Substitutions in a minibinder against a DUF4488 domain-containing protein

The target was a DUF4488 domain-containing protein from Bacteroidota.

Target sequence: MTKLKTILILLVLMLGLQQSYSQVYKFQTTGFSVLEKDSKGKWGKWSDLANVNLIVTLDTNKNRIVVYSQEIQLYEIVNYEDKQESDSDEIYPFTCTDVDGEKFTISIITRKNQSNRKQMYINQKNTIIVYNIVNFIEKEDK

Starting binder sequence: NRQDRIPLSVLEDGLELFEQQLKPLAGIDKKRMLEVFKHYEAMFQNAGNKKLVKKAKELYKKYRSQ

The two are predicted to dock like this:
């Protein structure tokens, strides 16, 4: 009977889809720069790119972005915004809050015209932090 | 204090992820690596979790001896 086999195949596909939906995305930072407003409220100059090697996680089950700096940066995702796409950029914007409840945008950007390199922008009222990121490299098989 | 609002599971995951990272980053400065393990130990002490304090101490000793 093909109907029972079809139902079993659909159940296996559903289980496989659950396993395929990894809800934790991991990145490593390679560098960062900061833009800050001055005392007059005018945006200043981007800091020189500094090397930094941090782990970043995006957990879509727990709705969190975490930057594992010395002081942990925990951001709660309150909305997954629509993807923005152009010839130059692919942008995944997230509306987030910090532990104090202040809202801001975090964006993960792929720069298509720069060899698909990735950046994460943390865009707050008086400060923008940009991290250059790459996919987290798992254990190497021997 | 913002750090005391960080869930303990996030801190535990951070320690585990850091250890996993060490293999791809074979050139990491040993002094910096040991400071990270000490930093996690301090965060777990502040959280009052003796099991995770012990884990961070064991990882410190493991990598100090290599």
């Amino acid at each position: 009977m093909t109907k029972l086999k079809t139902i079993l195949i659909l159940l296996v596909l559903m289980l496989g889809l659950q396993q395929s939906y990894s809800q934790v995305y991991k990145f490593q930072t390679t560098g960062f720069s900061v833009l800050e407003k001055d005392s007059k409220g005018k945006w200043g100059k981007w800091s020189d790119l500094a090397n930094v090697n941090l782990i970043v996680t995006l957990d879509t089950n727990k709705n969190r972005i975490v930057v594992y700096s010395q002081e942990i940066q925990l951001y709660e995702i309150v909305n997954y915004e629509d993807k923005q796409e152009s010839d130059s950029d692919e942008i995944y914007p997230f509306t987030c809050t910090d532990v104090d409840g202040e809202k801001f945008t975090i964006s993960i950007i792929t720069r298509k015209n720069q060899s698909n390199r990735k950046q994460m922008y943390i865009n707050q009222k008086n400060t923008i932090i940009v991290y250059n990121i790459v996919n987290f490299i798992e254990k190497e098989d021997k | 204090n913002r750090q005391d609002r960080i869930p303990l599971s996030v801190l535990e995951d951070g320690l585990e992820l850091f250890e996993q990272q060490l293999k791809p980053l074979a050139g990491i400065d040993k002094k910096r690596m040991l400071e990270v393990f000490k930093h996690y130990e301090a965060m777990f002490q502040n959280a009052g979790n003796k099991k995770l304090v012990k884990k961070a101490k064991e990882l410190y000793k493991k990598y100090r001896s290599q």

All structures and binding changes described here were computed by a structure prediction model, not measured.

The first variant changed R to S at position 2, in the binder's N-terminal loop, where arginine formed salt bridges with target D98 and D100 and lay against V99. Given this substitution, the model expected improved binding, and the variant became the parent. Serine only grazed V99. The contacts did not explain the gain, but the salt bridges were evidently dispensable.

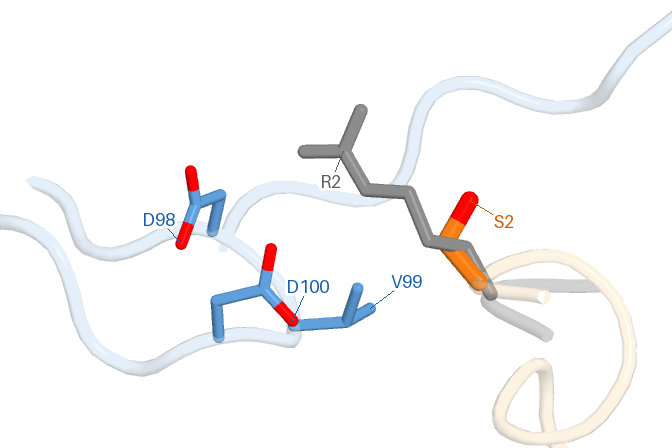
R to S at position 2 beside target D98, V99 and D100, with the old side chain gray, the new one orange and target residues blue. These views use one predicted model apiece and draw its polar contacts as dashes; some don't hold up in repeat predictions, and the text doesn't count them.

Next came P to F at loop position 7 and L to F at position 11 in the first helix. The proline had rested on target L74, the leucine on I72. This variant was dropped, being predicted to bind far worse. Both rings reached I72, and F7 also met L74, but the binder shifted and its Q3 lost hold of target E71 and the I72 backbone. Added bulk may have displaced the loop.

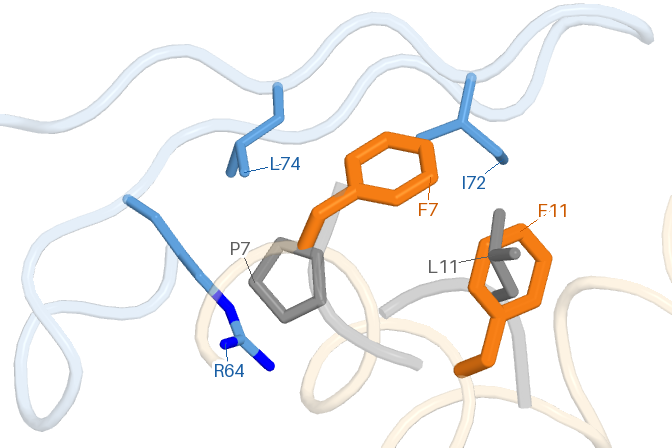
P to F at position 7 and L to F at position 11, with target R64, I72 and L74.

R to S at position 5 was paired with P to K at position 7. In the parent's loop, R5 touched target V99 and formed a salt bridge with D100, while P7 met L74. Predicted affinity worsened greatly. S5 made no lasting contact, K7 merely brushed target R64, and binder I6 left L74. A flexible, positive lysine was plausibly a poor replacement for a rigid proline near an arginine.

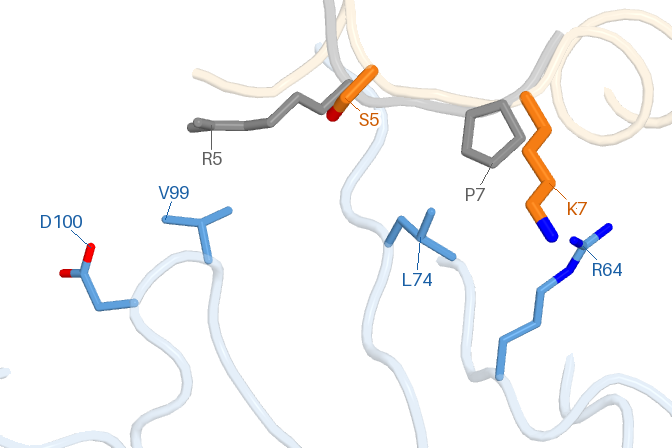
R to S at position 5 and P to K at position 7, with target R64, L74, V99 and D100.

Another variant combined Q to D at loop position 3 with P to E at position 7. Glutamine had leaned on target E71 and hydrogen-bonded to the I72 backbone, and proline had covered L74. The model expected greatly diminished binding. E7 formed a salt bridge with target R64, but the shorter D3, which shared the charge of E71, lost the hydrogen bond. The new charge pair apparently could not make up for the lost contacts.

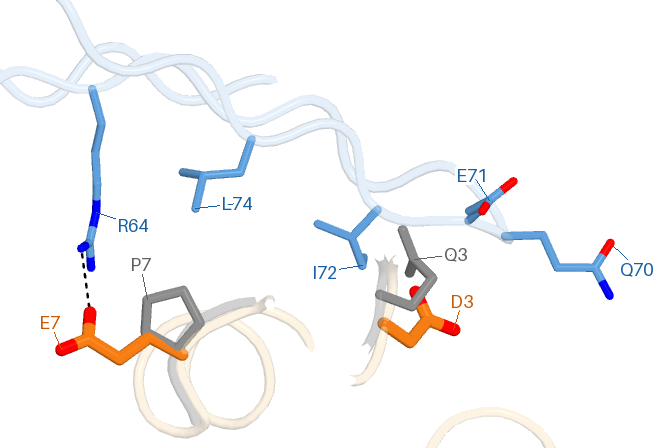
Q to D at position 3 and P to E at position 7, with target R64, E71, I72 and L74.

Q to L at position 20 altered a first-helix residue that only skimmed target K26, F136 and E138. The variant was predicted to bind worse and was set aside. Leucine found no stable partner, so in this pose it probably added nonpolar surface without burying it.

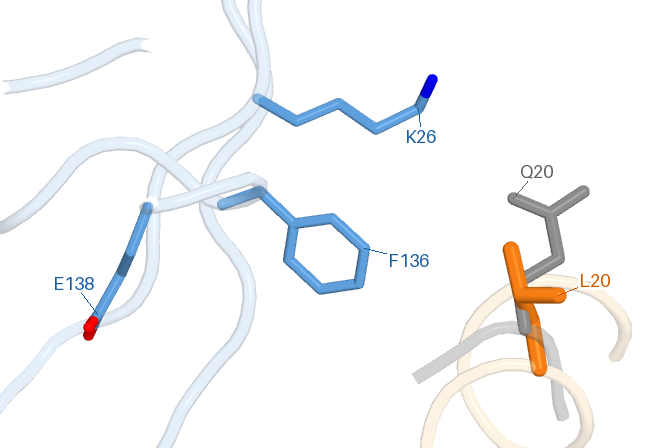
Q to L at position 20, with target K26, F136 and E138.

The next variant carried V to L at position 10, Q to K at 21 and K to G at 23 in the first helix, and M to A at 43 in the second. V10 had sat against target V66 and Y68, its backbone hydrogen-bonded to Y68, and Q21 against I55 and F136. K23 and M43 had grazed target E140 and Q70, respectively. Predicted affinity fell steeply. L10 touched V66 and L74 but lost Y68, and the other new residues made no lasting contact. Lost packing and a helix-weakening glycine could both have contributed.

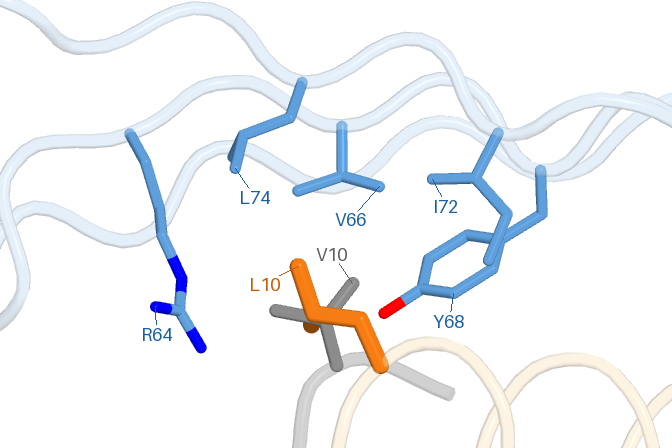
V to L at position 10, with target V66, Y68 and L74.

Q to S at position 3 came with V to I at position 10, replacing the residues that held target E71 and I72, and V66 and Y68, respectively. Given this pair, the model expected much weaker binding. I10 reached target R64, V66, Y68 and L74, though without the backbone hydrogen bond. S3 lost contact, and binder P7 left L74. Serine was probably too short to secure the loop.

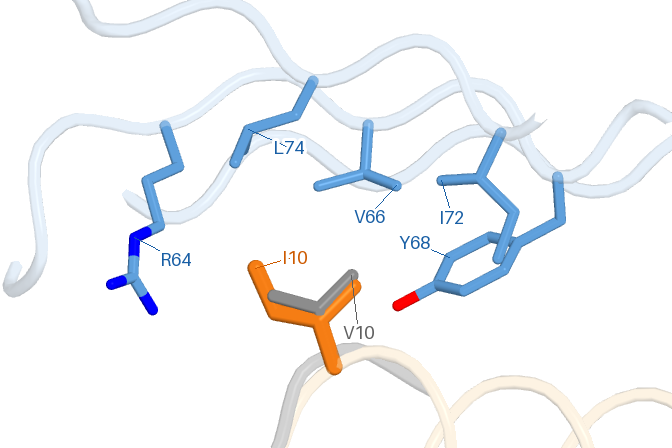
V to I at position 10, with target R64, V66, Y68 and L74.

S to D at position 9, Q to L at 20 and P to Q at 24, in the first helix, were combined with M to I at 43. P24 had rested on target I137. The others had made only glancing contacts: S9 with target R64, Q20 with K26, F136 and E138, and M43 with Q70. This variant was predicted to bind far better and became the parent.

In a shifted pose, D9 formed salt bridges with target K62 and R64. Q24 lay along F136, E138 and K139 and hydrogen-bonded to the backbone of I137 and K139, which proline, lacking a donor, could not do. L20 now met F136 and E138, while I43 had no steady partner. No substitution could be credited individually, but leucine at 20 had been unfavorable alone, so its effect may have depended on the accompanying changes.

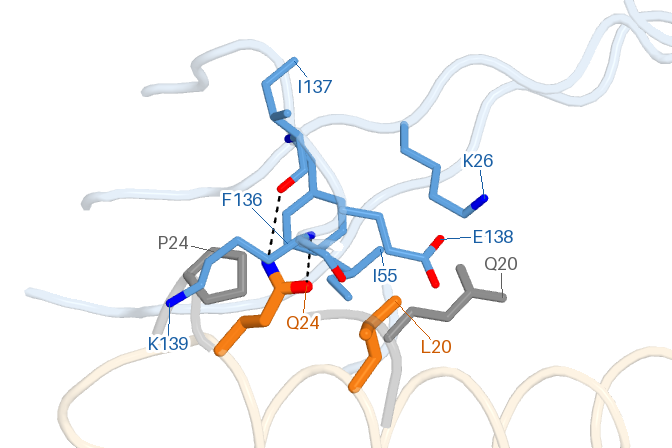
P to Q at position 24 and Q to L at position 20, with target F136, I137, E138 and K139.

N to Q at position 1 and N to S at position 49 changed loop residues, the former barely reaching target E71 and the latter free of the target. Predicted affinity was essentially maintained, and the parent was retained. Q1 met target Q73, L74 and V99 and hydrogen-bonded to the L74 backbone, while S49 stayed clear. Contacts at a mobile chain end may have been worth little.

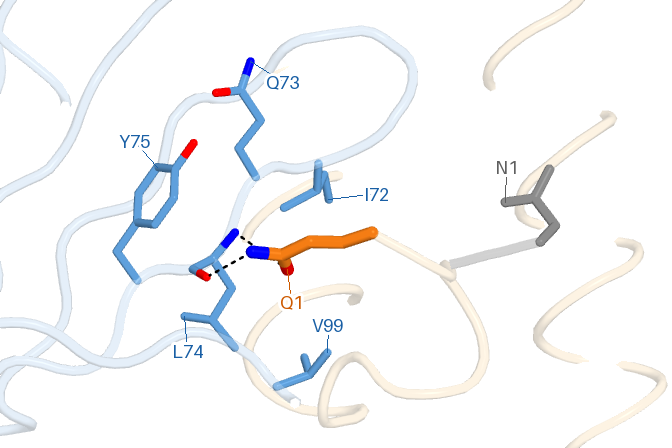
N to Q at position 1, with the old binder laid onto the new pose beside target Q73, L74 and V99.

R to N at position 5 was joined by L to I at position 59 in the third helix. R5 had a salt bridge with target D100, and L59 had no target contact. The model expected improved binding, and both substitutions were carried forward. Neither new residue held the target, but the pose shifted: binder I6 met I72, P7 met R64, and V10 regained the backbone hydrogen bond to Y68 that the previous parent had lost. The benefit therefore seemed indirect.

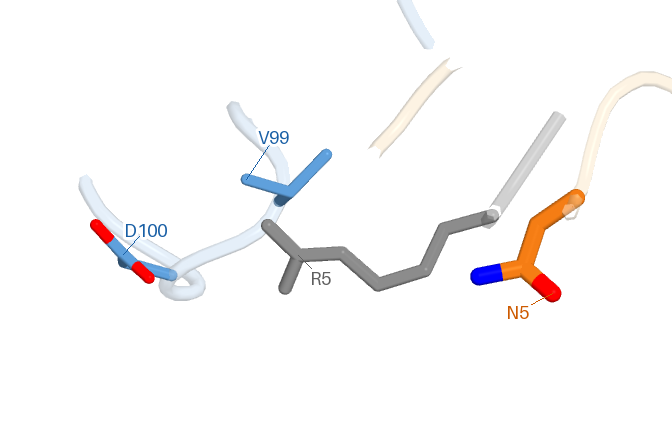
R to N at position 5, with target V99 and D100.

G to M at position 14 replaced a first-helix glycine that just touched target Y68. The variant was discarded, with far worse predicted binding. Methionine pressed on Y68 and I72, but the binder moved, pulling its I6 off target L74 and its P7 and V10 off R64. The absence of a side chain had probably let the helix sit close.

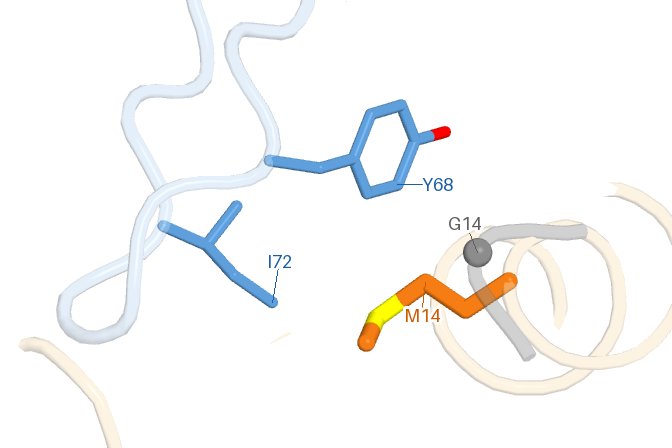
G to M at position 14, with target Y68 and I72.

L to H at position 17 changed a first-helix residue lying against target K26, I55 and F136. Predicted affinity held about level, so leucine stayed. In a shifted pose, histidine kept K26 and I55 and exchanged F136 for T57 and Y68. This partly polar patch seemed to accept either side chain.

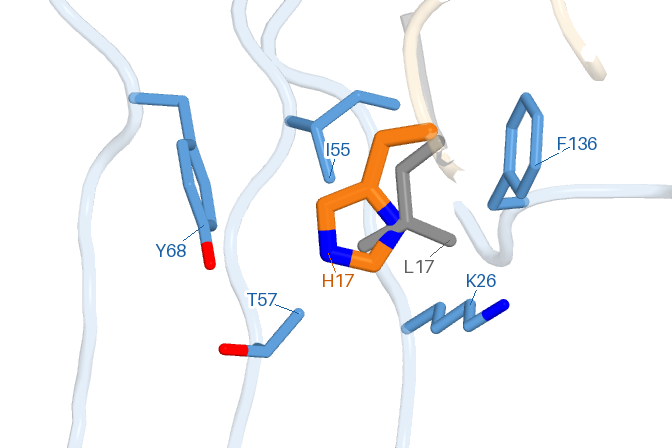
L to H at position 17, with target K26, I55, T57, Y68 and F136.

I to V at loop position 6 accompanied V to I at position 10. I6 had covered target I72 and L74, while V10 met R64, V66 and Y68. The model expected essentially unaltered binding, and the parent stood. V6 gave up L74 and I10 picked it up, preserving the backbone bond to Y68, so the changes may have offset each other. Isoleucine was thus tolerable here, hinting that serine at 3 had caused the earlier loss, although the parents differed.

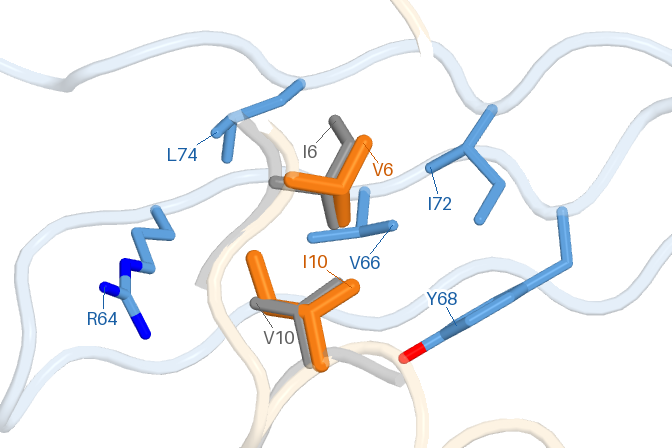
I to V at position 6 and V to I at position 10, with target V66, Y68, I72 and L74.

M to Q at position 33 replaced a second-helix residue that rested on target Q28, N53 and I55. The variant offered neither gain nor loss in predicted binding and was not kept. Glutamine made no steady contact, but binder V10 gained target I72 and L17 gained Y68 as other contacts lapsed, perhaps compensating.

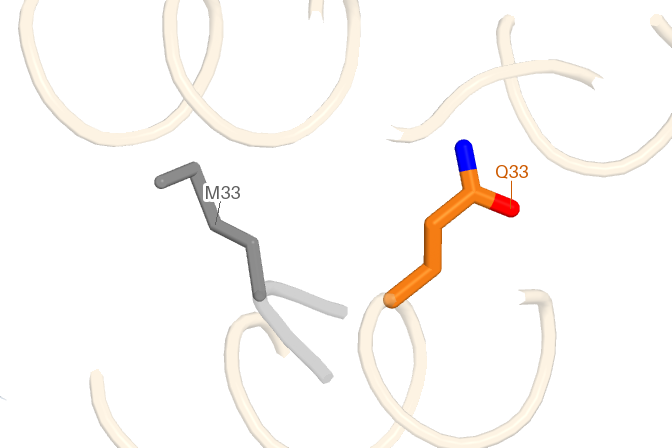
M to Q at position 33, with the old binder laid onto the new pose and no target residue near enough to draw.

A further variant made V to Q at position 10, D to V at 13, G to A at 14 and Y to S at 40. Besides V10 on target R64, V66 and Y68, binder D13 and G14 had grazed Y68. Y40, in the second helix, had lain against Y68, S69 and I72 and hydrogen-bonded to the S69 backbone. Predicted affinity worsened sharply. The model could not place the binder reliably, so the new contacts were unknown. Disturbing so much around Y68 was a plausible cause.

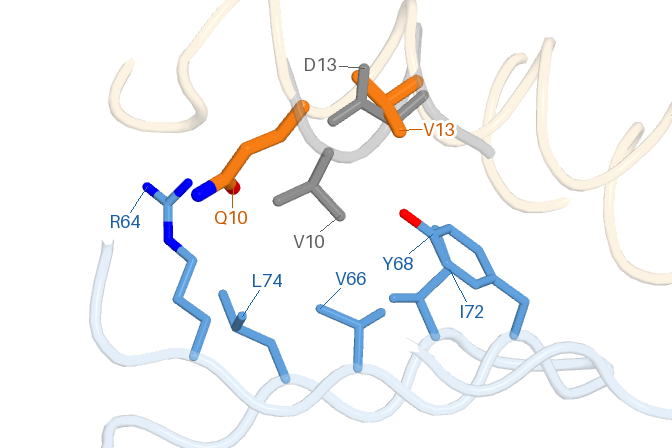
V to Q at position 10 and D to V at position 13, laid onto the parent's pose beside target R64, V66 and Y68.

L to F at position 11 was then made alone, at a point when leucine barely reached target I72. The model expected about the same binding, and leucine was retained. The ring settled on I72, but the pose shifted and binder P7 and V10 left R64. This tolerance, albeit in a different parent, pointed to the replacement of P7 as the likelier problem in the earlier phenylalanine pair.

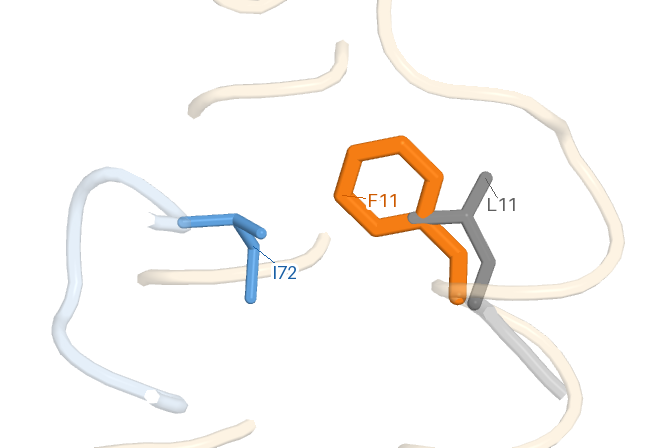
L to F at position 11, with target I72.

Q to M at position 3, I to L at 6, V to Y at 10 and Y to H at 40 were made together. Q3 had held target E71 and I72, I6 had covered I72 and L74, V10 had met R64, V66 and Y68, and Y40 had spanned Y68, S69 and I72. The variant was predicted to bind far worse and was dropped. M3 and H40 lost contact, L6 only brushed R64, and Y10 kept the backbone bond but lay on I72 and L74 in a shifted pose. Lost hydrogen bonds and crowding by tyrosine may both have mattered.

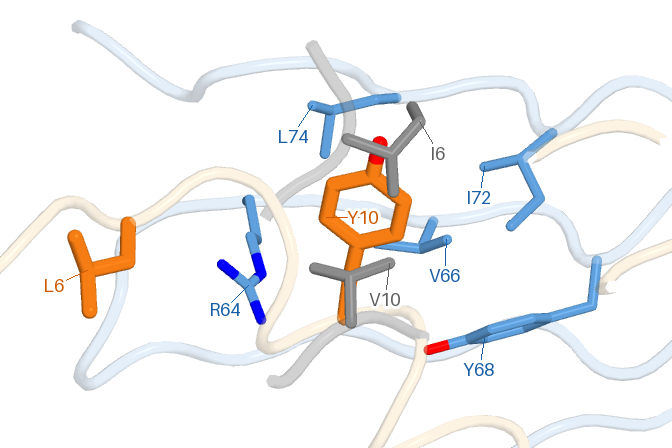
V to Y at position 10 and I to L at position 6, with target R64, V66, Y68, I72 and L74.

The best design carried R to S at position 2, R to N at 5, S to D at 9, Q to L at 20, P to Q at 24, M to I at 43 and L to I at 59. It was predicted to bind far better than the starting design, with a confidently modelled interface.

Final binder sequence: NSQDNIPLDVLEDGLELFELQLKQLAGIDKKRMLEVFKHYEAIFQNAGNKKLVKKAKEIYKKYRSQ

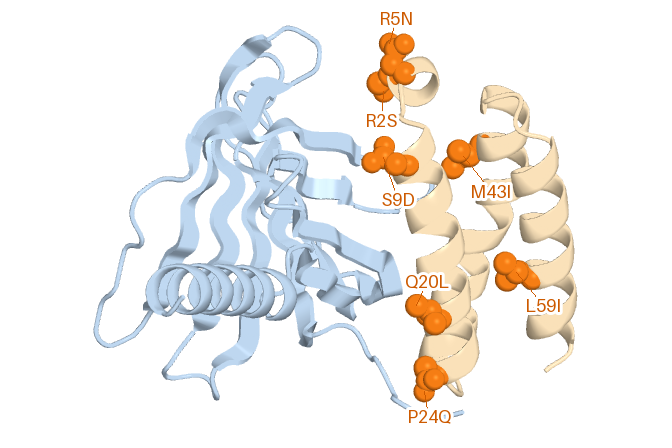
The final complex, with the target pale blue, the binder pale orange and side chains that differ from the start as orange spheres.

The predictions favored compact nonpolar side chains against target V66, Y68, I72 and L74: I6, P7 and V10 in the binder, or valine at 6 with isoleucine at 10. Binder G14 left room beside Y68, while Q3 and Y40 supplied hydrogen bonds to the target backbone. Every variant replacing Q3, P7 or Y40 fared far worse, although each also carried other substitutions. The largest predicted gain combined an acid at position 9, facing target K62 and R64, with L20 and a hydrogen-bonding Q24 near target residues 136 to 139. Binder L17, F18 and Q21 completed the packing around target I55, and positions 11, 17 and 33 tolerated the substitutions tried.

The predictions argued against bulk at position 14, leucine at 20 on its own and, less directly, a large or polar residue at 10. They showed no need for salt bridges to target D98 and D100, and extra contacts brought no predicted benefit when they came at the cost of the central packing.